The target was inosine/xanthosine triphosphatase, with the sequence: MIVIVASNNPVKIAAVRTAFLACMSGPPCEVRGTYADSGVSDQPISDDETREGARNRAMDAKRREPDADYWVGLEGGIATIDDSLQAFAWMAVCDPHGRIGMARSATLPLPPAIKDLVDGGMELGDANDRVFKTVNSKQGGGAFGLLTDGRYTREGIYAQTVALALVPLLHPLFESRHSL

The starting design was a 93-residue minibinder: NEYTGGGEDSPVGKRRAARVKEISMRIVLLFLKAMDTELLEERKRYVRKMEGFIEILKKYKAHPNLPKILDAANGMLAVVQKMEREDEAKAAQ

Modelled complex:
Amino acid sequence: MIVIVASNNPVKIAAVRTAFLACMSGPPCEVRGTYADSGVSDQPISDDETREGARNRAMDAKRREPDADYWVGLEGGIATIDDSLQAFAWMAVCDPHGRIGMARSATLPLPPAIKDLVDGGMELGDANDRVFKTVNSKQGGGAFGLLTDGRYTREGIYAQTVALALVPLLHPLFESRHSL
Amino acid sequence: NEYTGGGEDSPVGKRRAARVKEISMRIVLLFLKAMDTELLEERKRYVRKMEGFIEILKKYKAHPNLPKILDAANGMLAVVQKMEREDEAKAAQ
Repeated sequence: MIVIVASNNPVKIAAVRTAFLACMSGPPCEVRGTYADSGVSDQPISDDETREGARNRAMDAKRREPDADYWVGLEGGIATIDDSLQAFAWMAVCDPHGRIGMARSATLPLPPAIKDLVDGGMELGDANDRVFKTVNSKQGGGAFGLLTDGRYTREGIYAQTVALALVPLLHPLFESRHSL
Repeated sequence: NEYTGGGEDSPVGKRRAARVKEISMRIVLLFLKAMDTELLEERKRYVRKMEGFIEILKKYKAHPNLPKILDAANGMLAVVQKMEREDEAKAAQ
């Protein structure tokens, strides 16, 4: 089984490998990345834009590497939800039959100083400087690892989300009842 | 036009505020992605996109908080540009 990830980022590849090992039975999967076209969205700022970005990346991977069994697109994004700026990722998995399973990660609230900044109404103060210095410290696991004090990592959250995206492709309750 | 026209409460001024907020959100997301990636080529791409959005922001001269927004955006850019230079130094070894 060959699984193509629409990224050469090792964290994304490792997350997809973990999810497929947990969800797929049988021989081991070969999981490898492919270069994503620079024309695919990199900066989605809504739930819908992020979801469509993940779909587009999976389809771009399929176009680049058509001789595979699964294609996975991962897209990180942010959006304003109830006066909170939140980060998340969408996952799209395309199977050999052209079906697409999709799921979104848990959302992560970003510090209010970042939201105040993008709303354009505040002074940069010591609190804002501390937020940027903390993010720059590279504590590992991305924003999830940093803000959860290492309880969750970006790789772990991505693996769970890919596994959820596989649910409609693998679970018998999602199968057509009337195949001819 | 949306860069220079109308008062803050006008239809043009409200569109300007919405556009500046959208561009600022894209810059923040690109910053987070540039911080998160281990790949030089991805970081370069995100940094180049941040630069492009900052140039667009500069056009919104009628926005009351533009100087503060640009200062913050350039601060984020400087952080990830330093990371890009460090990556390039490592790759040259």

All structures and changes in binding described here were computed predictions, not experimental measurements.

## Candidate 1: L39->Q

The first swap, L39->Q, fell in a binder loop where leucine lay against target residues N8, N9 and P10. Predicted affinity was essentially unchanged, and the starting design remained the running best. Glutamine stayed against P10 and formed a hydrogen bond to the backbone of N8, which may have offset the packing given up with leucine.

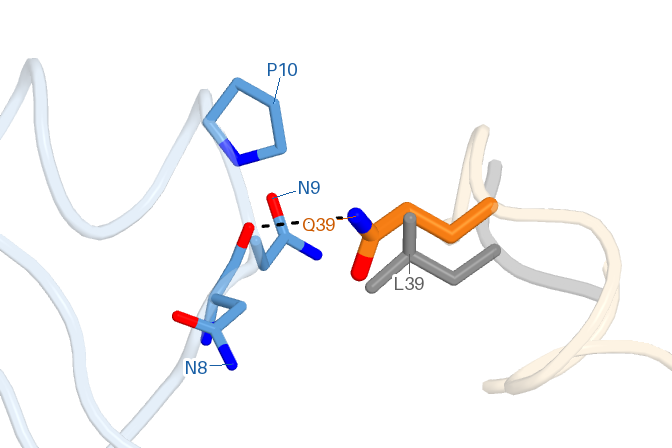
Binder swap L39->Q, with the old side chain in gray, the new one in orange and target residues N8, N9 and P10 in blue. Here and below, any dashes link polar atoms that lie close in one sampled model; only those that persist from model to model count as bonds in the text.

## Candidate 2: K21->N

In the binder's first helix, K21->N replaced a lysine that formed a salt bridge with target D119 and touched V118. The candidate ranked level with the running best and was set aside. The shorter, neutral asparagine only grazed those residues, suggesting that the salt bridge contributed little, as is common for charge pairs open to water.

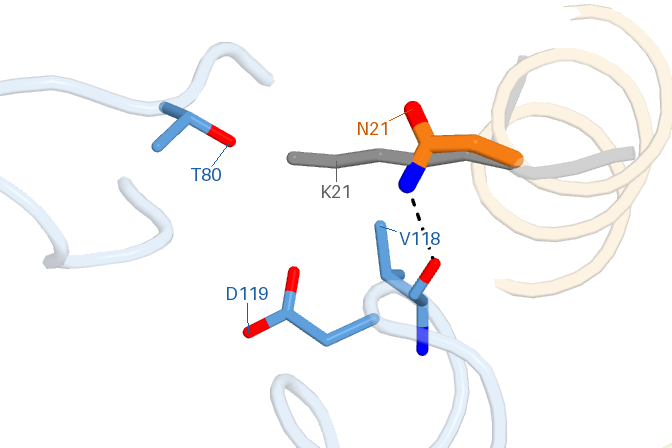
Binder swap K21->N beside target T80, V118 and D119.

## Candidate 3: K33->V

K33->V removed a first-helix lysine that paired with target E75 and hydrogen-bonded to the backbones of D42 and G76. By the score, the candidate was neither superior nor inferior, and it was not kept. Valine made no lasting contact with the target. The lysine's bonds may have done little more than repay the cost of stripping water from its charge.

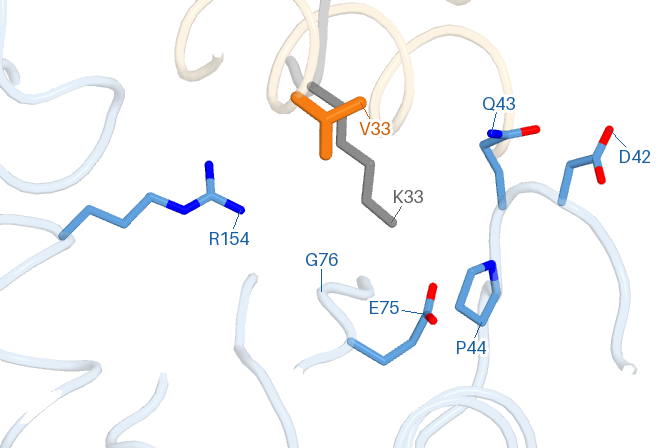
Binder swap K33->V near target D42, E75 and G76.

## Candidate 4: A73->T

A73->T enlarged an alanine in the binder's third helix that had no consistent contact with the target. Predicted affinity increased, and this candidate became the running best. Threonine reached target L117, and binder I69 also settled against that leucine. The branched side chain probably filled space that alanine had left open, with its methyl group offering a suitable partner for a nonpolar surface.

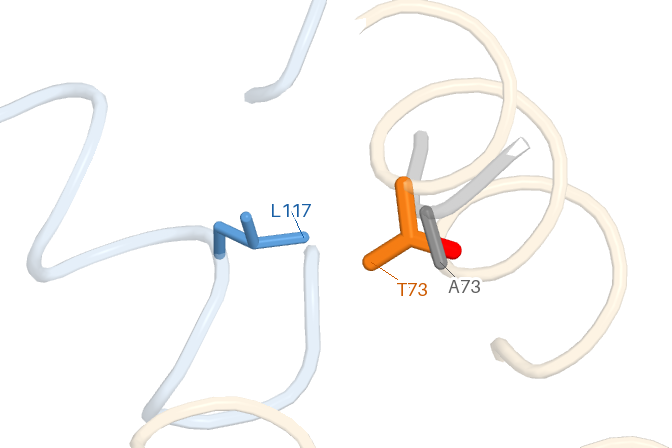
Binder swap A73->T next to target L117.

## Candidate 5: K21->Y

K21->Y put an aromatic ring in place of the first-helix lysine that paired with target D119. The candidate ranked lower than the running best and was dropped. Tyrosine hydrogen-bonded to target T80 and leaned on V118, but binder L32 parted from target L110, and binder I69 and T73 from target L117. Since asparagine had given up the salt bridge without penalty, the likelier cause was the bulky ring disturbing the fit elsewhere.

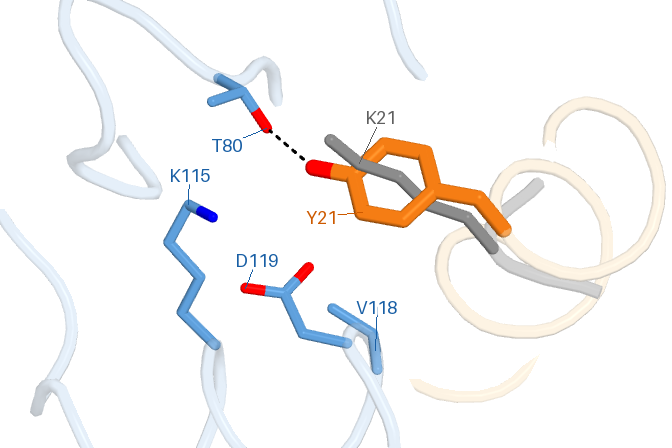
Binder swap K21->Y among target T80, K115, V118 and D119.

## Candidate 6: I69->V

In the third helix, I69->V shortened an isoleucine that rested on target L117 and G120. Predicted affinity held steady, so isoleucine stayed. Valine no longer reached G120 but still met L117, which suggested that the nonpolar contact with leucine was the more useful one.

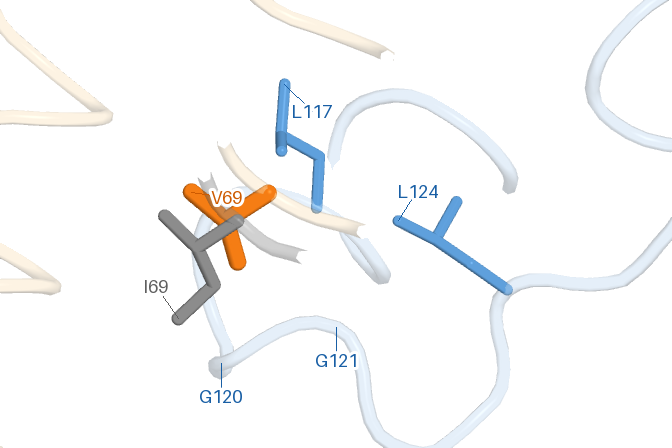
Binder swap I69->V with target L117, G120, G121 and L124.

## Candidate 7: A72->F

A72->F placed a large ring on the third helix, where alanine had touched only target L117. The swap was expected to enhance affinity, and it joined T73 in the running best. Phenylalanine kept L117 and extended to target A113, I114, L124, N128 and F132, although binder M76 lost its contact with L117. The ring appeared to occupy a mostly hydrophobic hollow, burying aliphatic and aromatic surface that lay beyond the reach of a methyl group.

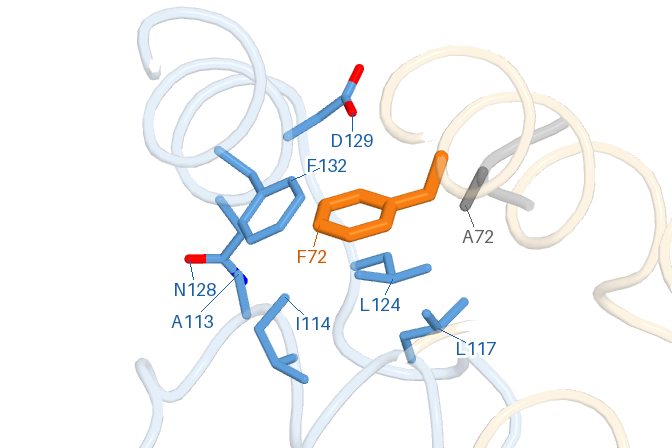
Binder swap A72->F amid target A113, I114, L117, L124, N128 and F132.

## Candidate 8: K33->G

K33->G deleted the first-helix side chain that bonded to target D42, G76 and E75 while lying near the like charge of R57. The candidate ranked about the same as the running best and was not carried forward. Glycine had no stable target contact; elsewhere, binder V79 met target F132 and V135, and binder D36 lost a hydrogen bond to target R154. As with valine, the lysine seemed dispensable, its attractions perhaps balanced by desolvation and repulsion.

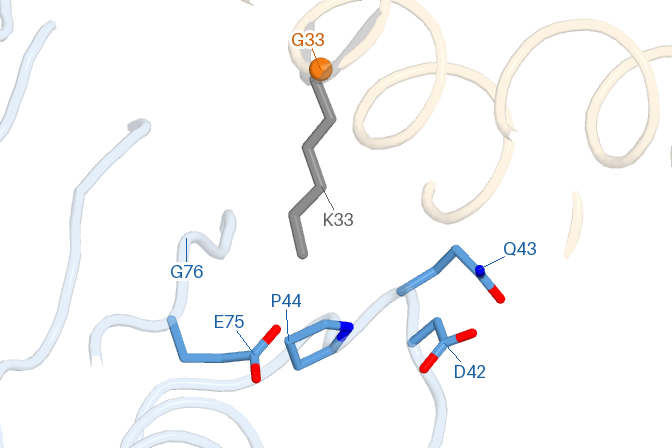
Binder swap K33->G near target D42, Q43, P44, E75 and G76.

## Candidate 9: M35->T

Near the end of the first helix, M35->T exchanged a methionine lying against target V135 for a smaller, more polar residue. There was no appreciable change in predicted affinity, and methionine was retained. Threonine also touched V135, so this contact apparently did not require a long, flexible side chain.

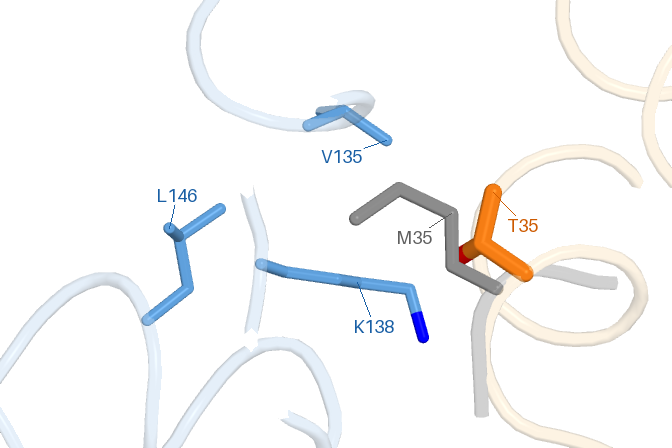
Binder swap M35->T beside target V135, K138 and L146.

## Candidate 10: S24->T

S24->T added a methyl group to a first-helix serine in contact with target V118. The candidate was equivalent by the score, and the running best stood. Threonine touched target L117 as well as V118, and several third-helix contacts shifted. With binder I69, F72 and T73 already around L117, there may have been little left to gain by covering it further.

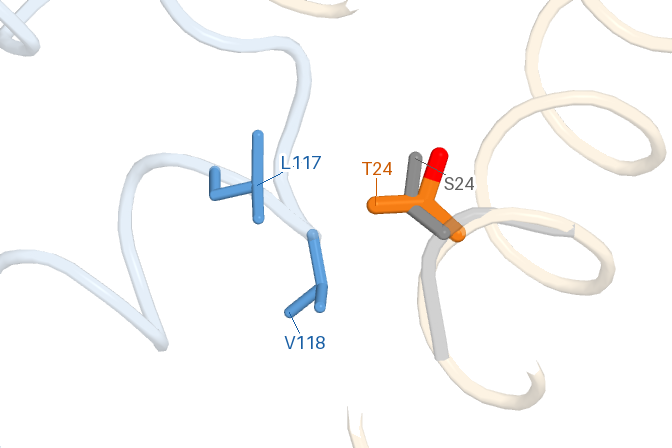
Binder swap S24->T next to target L117 and V118.

## Candidate 11: T37->Y

In the loop after the first helix, T37->Y replaced a threonine that only brushed target N9. The ranking hardly moved, and the swap was not adopted. Despite its size, tyrosine made only glancing contact with target N9 and R154. An aromatic ring presumably offered little without a surface to enclose it.

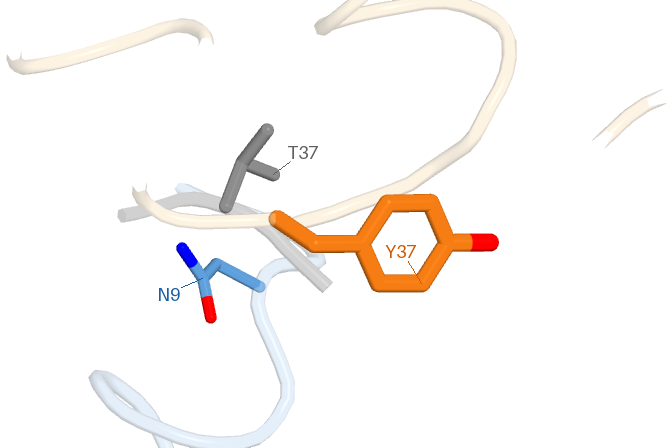
Binder swap T37->Y near target N9.

## Candidate 12: V79->S

V79->S introduced a hydroxyl group in the third helix, where valine had marginal contact with target V135. Predicted affinity stayed about where it was, and valine remained. Serine merely skimmed target V135 and N136, consistent with a position on the rim of the interface that tolerated either polarity.

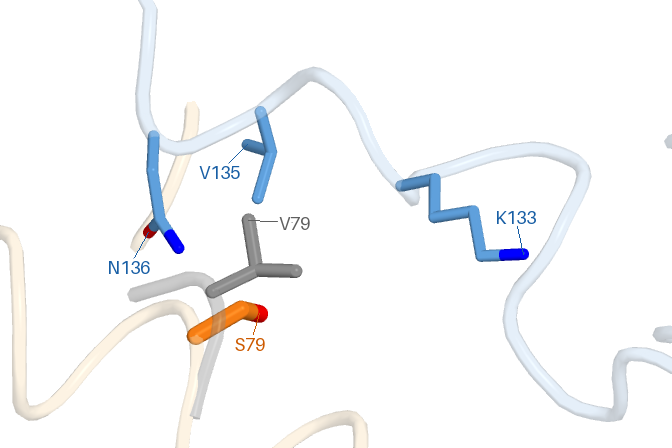
Binder swap V79->S with target K133, V135 and N136.

## Candidate 13: K49->N

In the binder's second helix, K49->N removed a lysine that formed a salt bridge with target D42. This candidate ranked alongside the running best without displacing it. Asparagine scarcely reached target D42 and Q43. Binder R45 also paired with D42, which may have made the lysine's charge redundant.

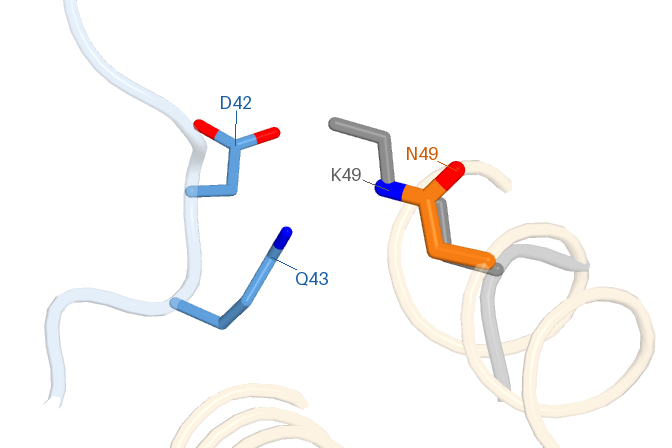
Binder swap K49->N beside target D42 and Q43.

## Candidate 14: L29->V

L29->V trimmed a first-helix leucine that sat against target Q43, P44, G76, G77 and I78. The candidate was superior by the score and became the running best, now carrying V29, F72 and T73. Valine kept all those partners except G76 and gained none, so the contacts alone did not explain the improvement. Possibly the shorter side chain fitted with less crowding against the target's glycines, where the surface consisted of backbone with little freedom to move aside.

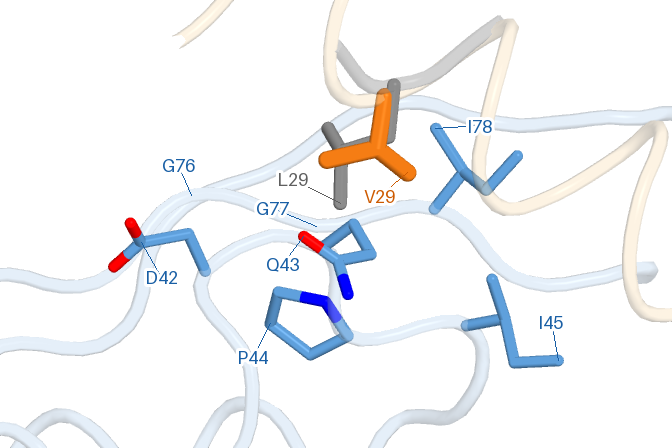
Binder swap L29->V among target Q43, P44, G76, G77 and I78.

## Candidate 15: F53->T

F53->T took away a second-helix ring that rested on target Q43. The swap was expected neither to enhance nor to reduce affinity, and it was left out. Threonine made no persistent target contact, while a few contacts appeared elsewhere. Binder R26, V29 and L30 also covered Q43, so the ring probably added little.

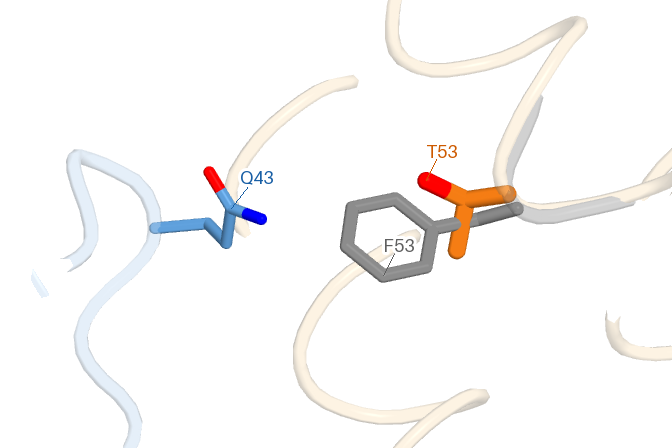
Binder swap F53->T next to target Q43.

## Candidate 16: S24->T

S24->T was tried again, now with V29 in the same binder helix and the serine still touching target V118. Predicted affinity was much the same as for the running best, and serine was kept. As before, threonine added target L117, binder D71 hydrogen-bonded to target N128, and binder K68 left target L124. In both backgrounds, these rearrangements seemed to bring no net benefit.

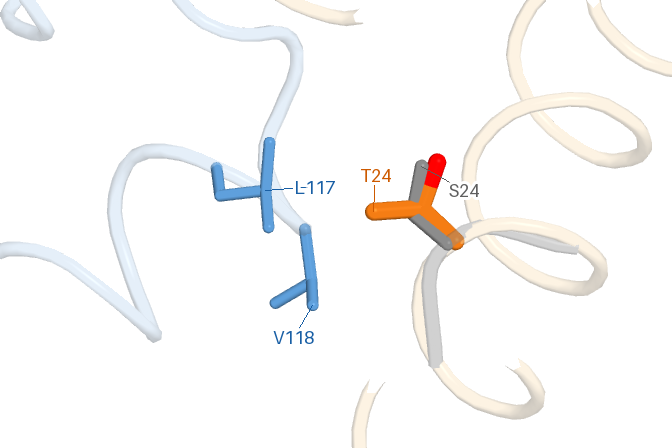
Binder swap S24->T with target L117 and V118.

## Candidate 17: E22->I

E22->I substituted a hydrophobic residue for a first-helix glutamate lying against target I45. The two designs were comparable by the score, and the running best was unchanged. Isoleucine met I45 and found no further partner. The methylene groups of glutamate may already have supplied what packing this site could use.

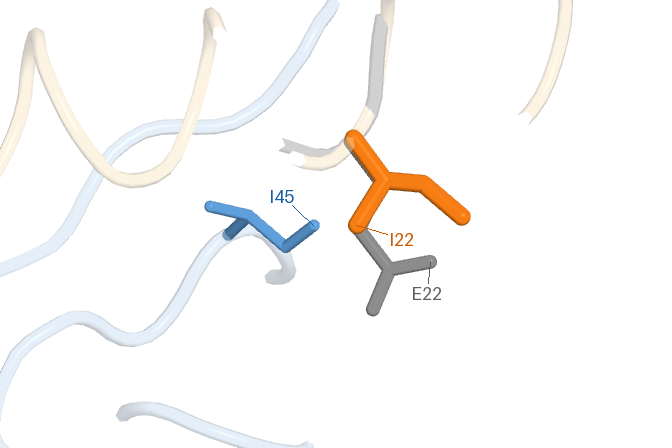
Binder swap E22->I beside target I45.

## Candidate 18: I69->S

I69->S put a small polar residue in place of the third-helix isoleucine that contacted target L117 and G120. Predicted affinity decreased, and the swap was rejected. Serine was left with only faint contact to L117, and the return of binder M76 to that leucine evidently did not compensate. Given that valine had been tolerated earlier, the position appeared to need enough nonpolar bulk to reach L117.

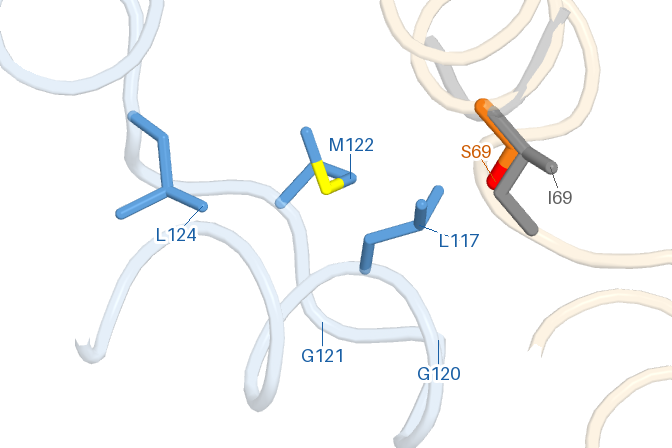
Binder swap I69->S near target L117, G120, G121, M122 and L124.

## The overall best

Candidate 14, which combined A73->T, A72->F and L29->V, was the best design. It ranked far higher than the start, and its interface was predicted with confidence.

Its sequence was: NEYTGGGEDSPVGKRRAARVKEISMRIVVLFLKAMDTELLEERKRYVRKMEGFIEILKKYKAHPNLPKILDFTNGMLAVVQKMEREDEAKAAQ

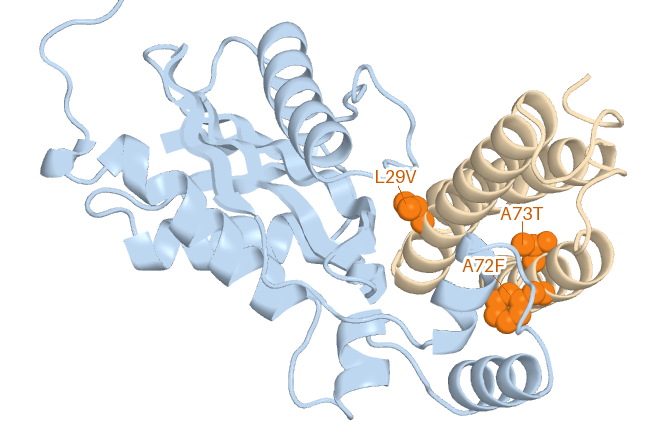
The whole final complex, with the target in pale blue, the binder in pale orange and the side chains that differ from the start as orange spheres.

## What the target wanted from a binder

The predictions favored close packing of the binder's third helix on the hydrophobic patch around target L117. This meant a large aromatic residue at binder position 72, reaching target I114, L124 and F132; threonine rather than alanine at binder position 73; and isoleucine or valine at 69. On the first helix, they favored a compact valine over leucine at position 29, facing target Q43, P44, G77 and I78. Binder M25, against target I45, I78 and V118, and binder R26, paired with target E49, also belonged to the modelled interface, but their importance was not tested.

Charge pairs appeared to matter less, since the salt bridges of binder K21, K33 and K49 could each be removed singly with little change in predicted affinity. Added bulk or hydrophobicity at binder positions 22, 24 and 37 brought no advantage. The choices the predictions argued against were a bulky tyrosine at binder position 21 and a small polar serine at 69, both of which cost the binder some of its existing packing on target L117.